# A helical minibinder against a chemotaxis protein from Halapricum desulfuricans

The target was a chemotaxis signal transduction protein from the archaeon Halapricum desulfuricans, or possibly one domain of it. The site consisted mostly of β-strands, bordered by a short helical segment and loops.

Target sequence: MTQAGPSAAVLTFTLGEEWCCVEISRIRGVVKHESVTPTSEGPPQVVGTMEYRGEETPVVDPGSVIKAADSQDADHVIIFEQEGQQVGWLVDRAHEVTTVPDPEVDPVTDNEYVHGVIGERLWVEPRRVNDVITDTGS

The starting design was a minibinder of 83 residues: SRYERILEIYVEIMRGDAPEVIERMVERGEEPDVERVLRNLGGIQVFFRAEELGLPPEVAEELARRVRRVVEESLEEFRRRHQ

This is the structural model for those sequences.
Amino acid sequence: MTQAGPSAAVLTFTLGEEWCCVEISRIRGVVKHESVTPTSEGPPQVVGTMEYRGEETPVVDPGSVIKAADSQDADHVIIFEQEGQQVGWLVDRAHEVTTVPDPEVDPVTDNEYVHGVIGERLWVEPRRVNDVITDTGS
Amino acid sequence: SRYERILEIYVEIMRGDAPEVIERMVERGEEPDVERVLRNLGGIQVFFRAEELGLPPEVAEELARRVRRVVEESLEEFRRRHQ
Repeated sequence: MTQAGPSAAVLTFTLGEEWCCVEISRIRGVVKHESVTPTSEGPPQVVGTMEYRGEETPVVDPGSVIKAADSQDADHVIIFEQEGQQVGWLVDRAHEVTTVPDPEVDPVTDNEYVHGVIGERLWVEPRRVNDVITDTGS
Repeated sequence: SRYERILEIYVEIMRGDAPEVIERMVERGEEPDVERVLRNLGGIQVFFRAEELGLPPEVAEELARRVRRVVEESLEEFRRRHQ
């Protein structure tokens, strides 16, 4: 086997016409886009900020990092927490949680932000995407 | 527990989506009530699919209770805005 699949449930979401998924264990929450205060300044990946559970949280367009389609009709923000920091992803729509007990994962080369493809969904690694925000030198 | 995070995520999605579902039902001329809104929300069949999702029956029942409460609250808010 060249690629192990996710060990738990995934949240399916969209970026433009691109279907994606991420392990639900990495997610702290999902909220509506209207909670975001837009910003025109700062790093190019950051599109705004919001408050989530009492913490100011930068919100980013993950499509620019993953090299997926950008979205202009965002409905949701997916909130991640890693190493005590929160990062939000502006996505078109969060859809559903599904289990993937025996996935056939198609490998992806040349994209460090994606574990592989499950069906027609890009299985994203959120830590590497969010490291771009937190490390600034990634 | 690990199940609480799954419950919270589903509830947050449903809380965000329910007002839009209610508005679309009204636009179609369909009167919104709790059962109809629940039927129109995606993923509401968690109780019937508990083993497919790896949820114990009592967790699935708790999810159903929380989603119903979200729908009830969304309907109350909708009616308030339209009176």

No experimental measurements were used; all structures and binding effects were computational predictions. Each trial made one mutation in the binder and compared the variant with the reference, the best design up to that point.

## Along the first helix

The first trial, I6L, moved a branch point in a hydrophobic side chain of helix 1. The starting design had no reliable placement on the target, so Ile6 had no assignable partners. The mutation was predicted to hurt binding. The variant also lacked a dependable pose, and contacts offered no explanation.

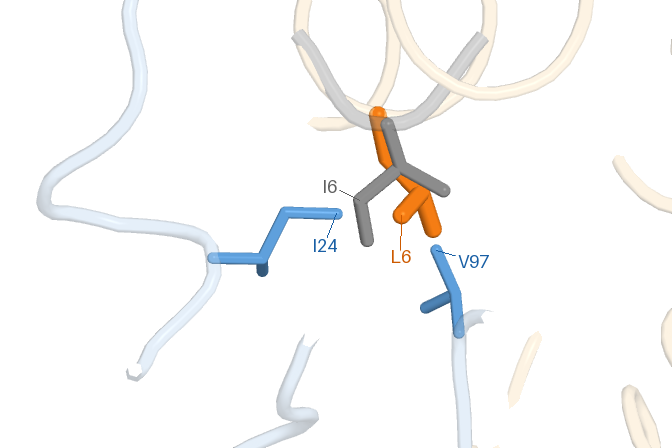
The I6L mutation beside target Ile24 and Val97, with the old side chain in gray, the new one in orange and target residues in blue. Each close-up shows one of several predicted models, with close polar atoms joined by dashes; only those that persist from model to model count as bonds in the text.

I13F put an aromatic ring in place of Ile13, which likewise had no known partners. The modelled binder was likely looser than the reference. Its placement remained uncertain, so the ring could not be tied to any particular clash.

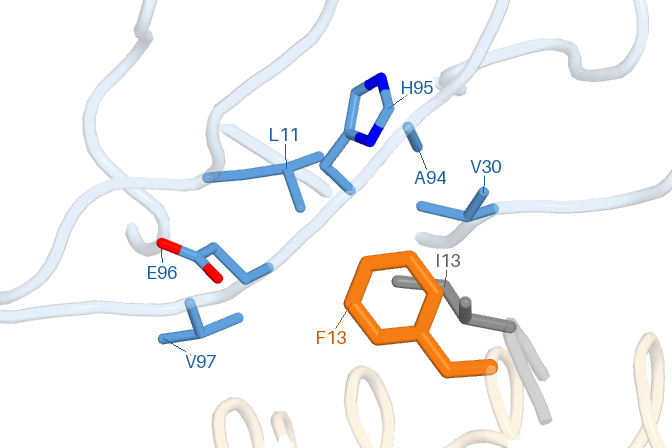
The I13F mutation with target Leu11, Val30 and Ala94 through Val97.

D17E lengthened Asp17, whose contacts were also undefined, by one methylene group. The variant was predicted to associate less readily than the reference. Keeping the negative charge while extending its reach produced no credible complex.

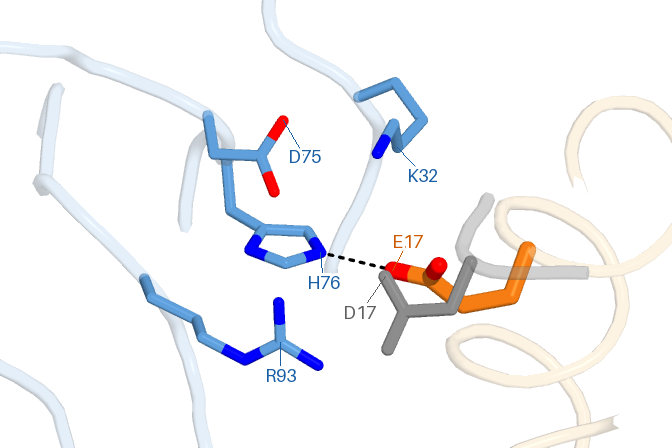
The D17E mutation with target Lys32, Asp75, His76 and Arg93.

I13R exchanged Ile13, still without an established contact, for a long, positively charged residue. In the prediction, this appeared to weaken binding. Charge is costly to bury, but with no settled pose it was unclear whether the arginine would be buried at all.

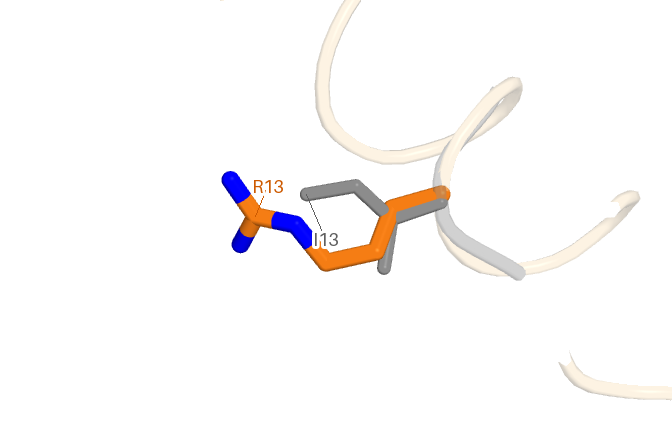
The I13R mutation, with the old binder laid onto the new pose and no target residue near enough to draw.

G16Q added a flexible amide side chain at Gly16, which had neither a side chain nor defined partners. Binding was expected to be looser than for the reference. Glutamine generally suits a helix better than glycine, yet the binder's position stayed unresolved.

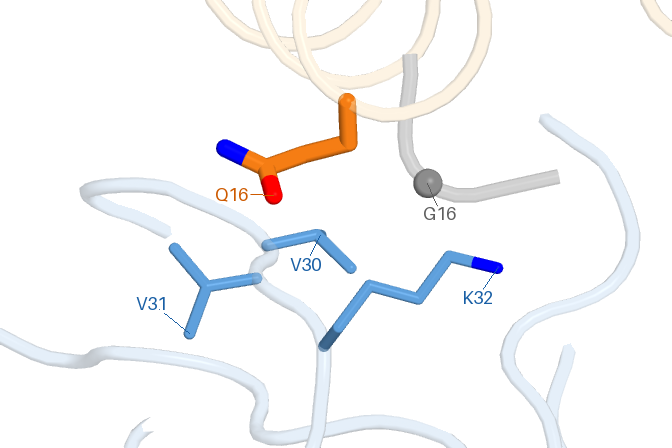
The G16Q mutation beside target Val30, Val31 and Lys32.

D17N removed the charge of Asp17 while nearly preserving its shape; no contacts had been assigned to the aspartate. The computed complex formed less readily than the reference. It too was poorly defined, so the result could not be traced to a lost ion pair.

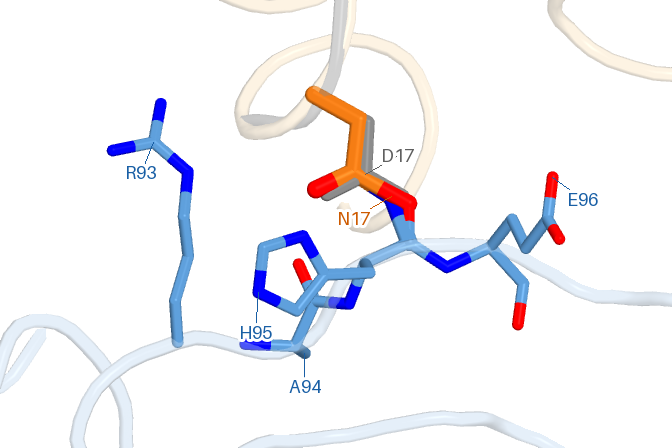
The D17N mutation near target Arg93 through Glu96, with the old binder laid onto the new pose.

E20N replaced Glu20, farther along helix 1 and without identifiable partners, with a shorter, neutral residue. The prediction pointed to poorer binding. No trustworthy pose emerged, leaving the effects of charge and length inseparable.

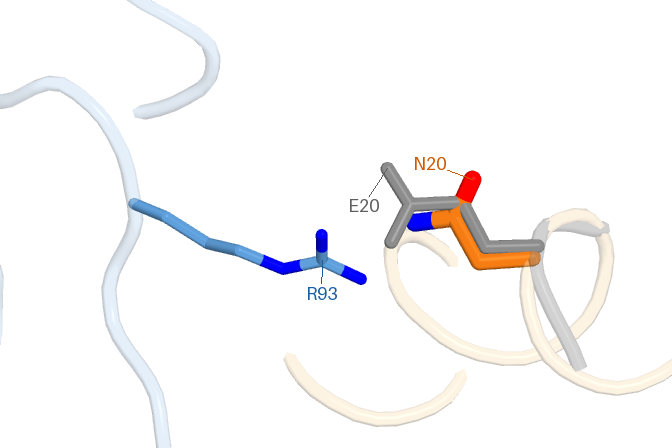
The E20N mutation near target Arg93, with the old binder laid onto the new pose.

I13N tested a small polar residue in place of Ile13, whose surroundings remained undefined. This binder was modelled as likely looser than the reference, again without a secure placement. Aromatic, charged and polar substitutes had now all fallen short, tentatively suggesting a preference for an aliphatic side chain.

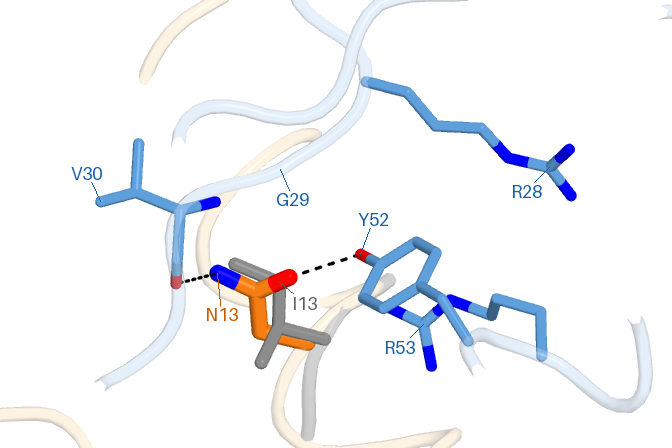
The I13N mutation with target Arg28, Gly29, Val30, Tyr52 and Arg53, the old binder laid onto the new pose.

R5Y traded the charge of Arg5, another residue with no assignable contacts, for a phenolic ring. The variant was predicted to engage the target less readily. Its uncertain pose gave no structural reason, and the starting design remained the reference.

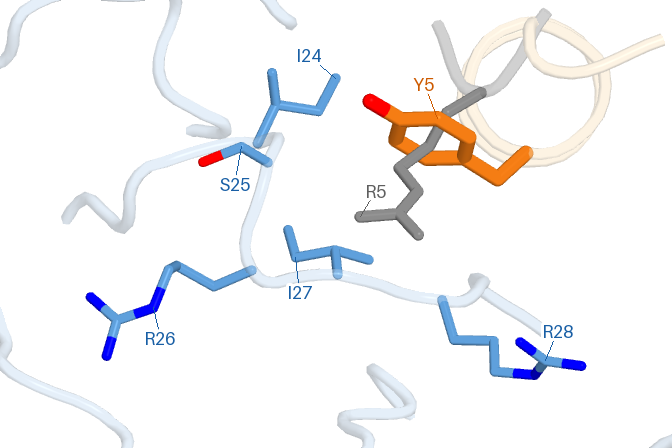
The R5Y mutation beside target Ile24 through Arg28.

## Positions 16 and 17

G16N introduced a compact amide at Gly16, for which no partners had been established. The mutation was predicted to help binding greatly, and the variant became the reference. The binder now had a well-defined pose, with Asn16 resting against target Lys32 and His76. Since glutamine carries the same amide and had not achieved this, the fit of the shorter side chain probably mattered more than its polarity.

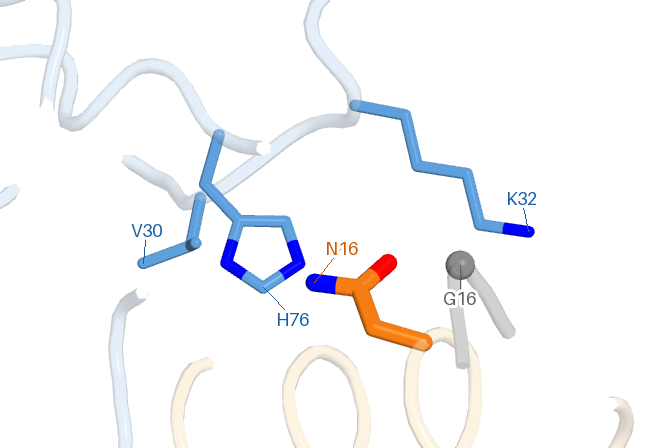
The G16N mutation with target Val30, Lys32 and His76.

D17Y changed the neighboring Asp17, which in the new reference formed a salt bridge with target Arg93. The modelled binder was likely much looser, and the mutation was dropped. The complex no longer had a reliable pose. Tyrosine removed the charge that paired with the arginine and added considerable bulk, and either change could have unsettled the interface.

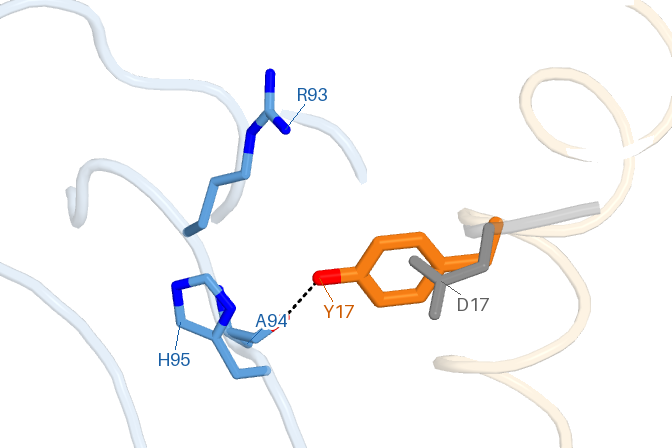
The D17Y mutation with target Arg93, Ala94 and His95.

## Position 48 in the third helix

F48P replaced Phe48, which made no lasting contact with the target, with proline. The variant was predicted to associate more readily and became the reference, carrying G16N + F48P. Pro48 made no persistent target contact either, so the contacts did not explain the gain. Proline restricts the backbone and often bends a helix, and an indirect effect on the shape of helix 3 was one possibility.

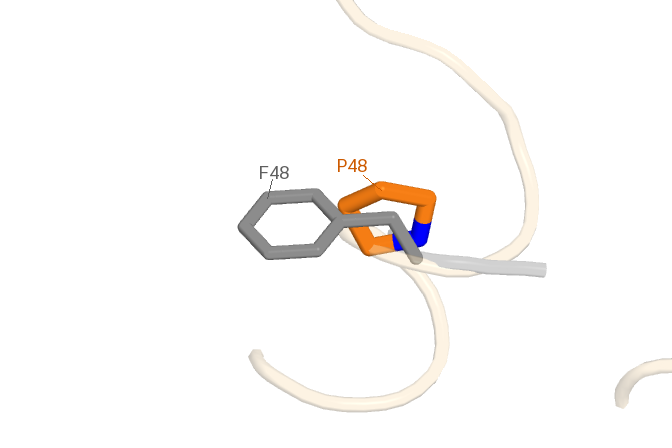
The F48P mutation, with no target residue close enough to be shown.

## The surface around target Lys32, His76 and Arg93

D17Y was then tried in the background containing Pro48, where Asp17 still paired with target Arg93. The prediction indicated severe harm to binding, and aspartate was retained. Once more the binder lost its defined placement. The same result in both backgrounds supported the inference that this position needed a small acidic residue.

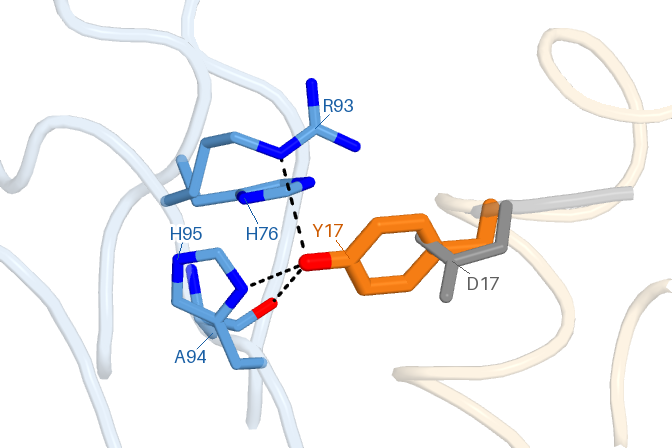
The D17Y mutation in the Pro48 background, with target His76, Arg93, Ala94 and His95.

N16R placed a long cationic side chain at Asn16, which lay against target Lys32 and His76. Binding was expected to be far looser than for the reference, which kept its place. No dependable pose survived. Arginine may have been too long for the space, as glutamine may have been, and its charge could also have been repelled by Lys32.

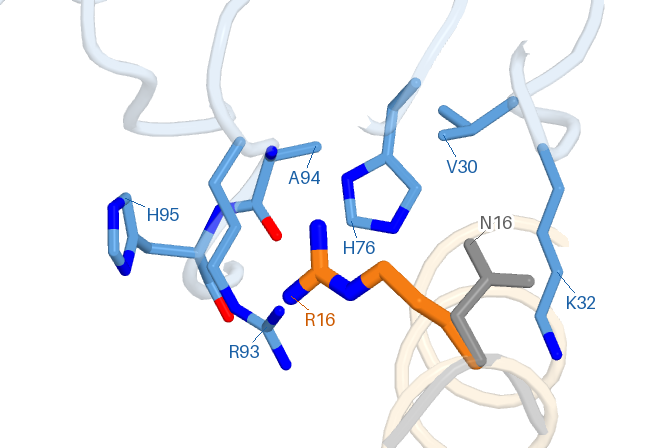
The N16R mutation with target Val30, Lys32, His76 and Arg93 through His95, the variant laid onto the earlier design's pose.

N16L substituted a hydrocarbon of similar outline for Asn16, again starting from its contacts with target Lys32 and His76. The computed complex formed more readily, and this variant, which kept Pro48, became the reference. Leu16 preserved both contacts and also reached target Val30 and Val31. Leucine and asparagine both branch at the γ-carbon, unlike the longer glutamine and arginine. That shape appeared to fit, while a nonpolar surface probably suited the valines and the aliphatic stem of the lysine.

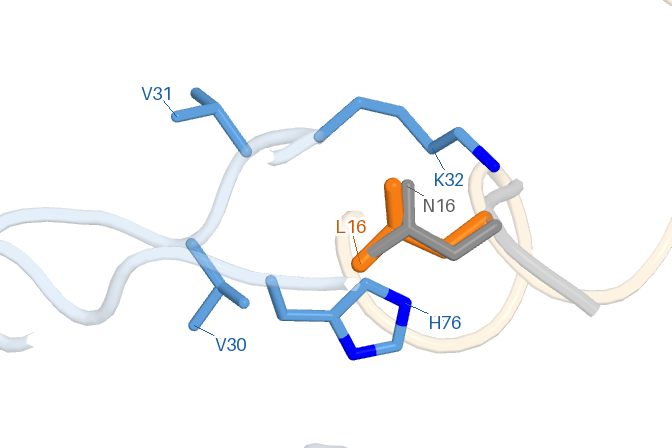
The N16L mutation with target Val30, Val31, Lys32 and His76.

## The third helix and target residues 96 to 99

L53Y enlarged Leu53 in helix 3, where it lay against target Val97 and Thr98. The mutation was predicted to impair binding sharply and was not kept. Tyr53 touched target Thr99 instead, and binder Arg49 lost both its salt bridge with target Glu96 and its hydrogen bond to the backbone of Val97. The larger ring probably shifted the helix against the strand, disturbing polar interactions a turn away.

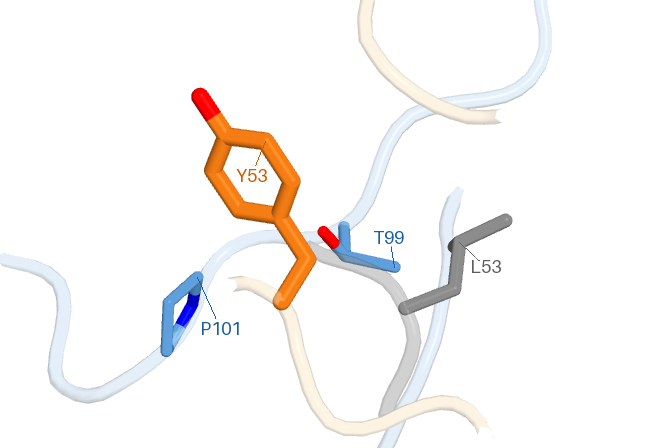
The L53Y mutation with target Thr99 and Pro101, the old binder laid onto the new pose.

## The assembled interface

The best design overall carried G16L + F48P. It was predicted to bind far better than the starting design, and its interface was modelled with confidence.

Final sequence: SRYERILEIYVEIMRLDAPEVIERMVERGEEPDVERVLRNLGGIQVFPRAEELGLPPEVAEELARRVRRVVEESLEEFRRRHQ

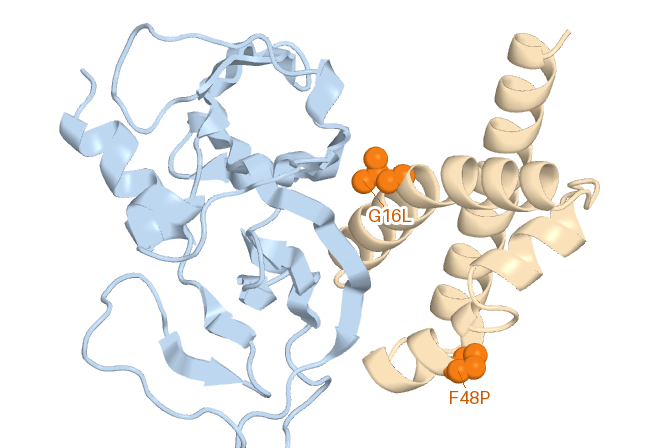
The whole final complex, with the target in pale blue, the binder in pale orange and the side chains that differ from the start as orange spheres.

The predictions favored a hydrophobic face on helix 1, laid across the target's strands. Binder Ile6 met target Ala9; Ile9 met Ile24, Ile27, Gly29 and Val97; Tyr10 met Val97; and Ile13 met Leu11, Val30 and Ala94. At position 16, facing target Val30 through Lys32 and His76, they favored a compact branched side chain, with leucine ahead of asparagine.

Polar interactions bordered this face. Binder Arg5 lay against target Ile24 and hydrogen-bonded to the backbone of Ile27, while Glu12 bonded to the backbone of Val30. The acidic Asp17 and Glu20 both formed salt bridges with target Arg93. On helix 3, Arg49 engaged target Glu96 and the Val97 backbone, and the aliphatic Leu53 covered Val97 and Thr98. Proline was preferred to phenylalanine at position 48, for reasons that remained unclear.

The predictions argued most strongly against arginine at position 16 and tyrosine at 17 or 53. They also favored leaving Arg5, Ile6, Ile13 and Glu20 unchanged, and avoiding glutamine at 16 and glutamate or asparagine at 17, although those comparisons involved designs without reliable poses. Ile9, Tyr10, Glu12 and Arg49 were never mutated, so the case for them rested on their modelled contacts.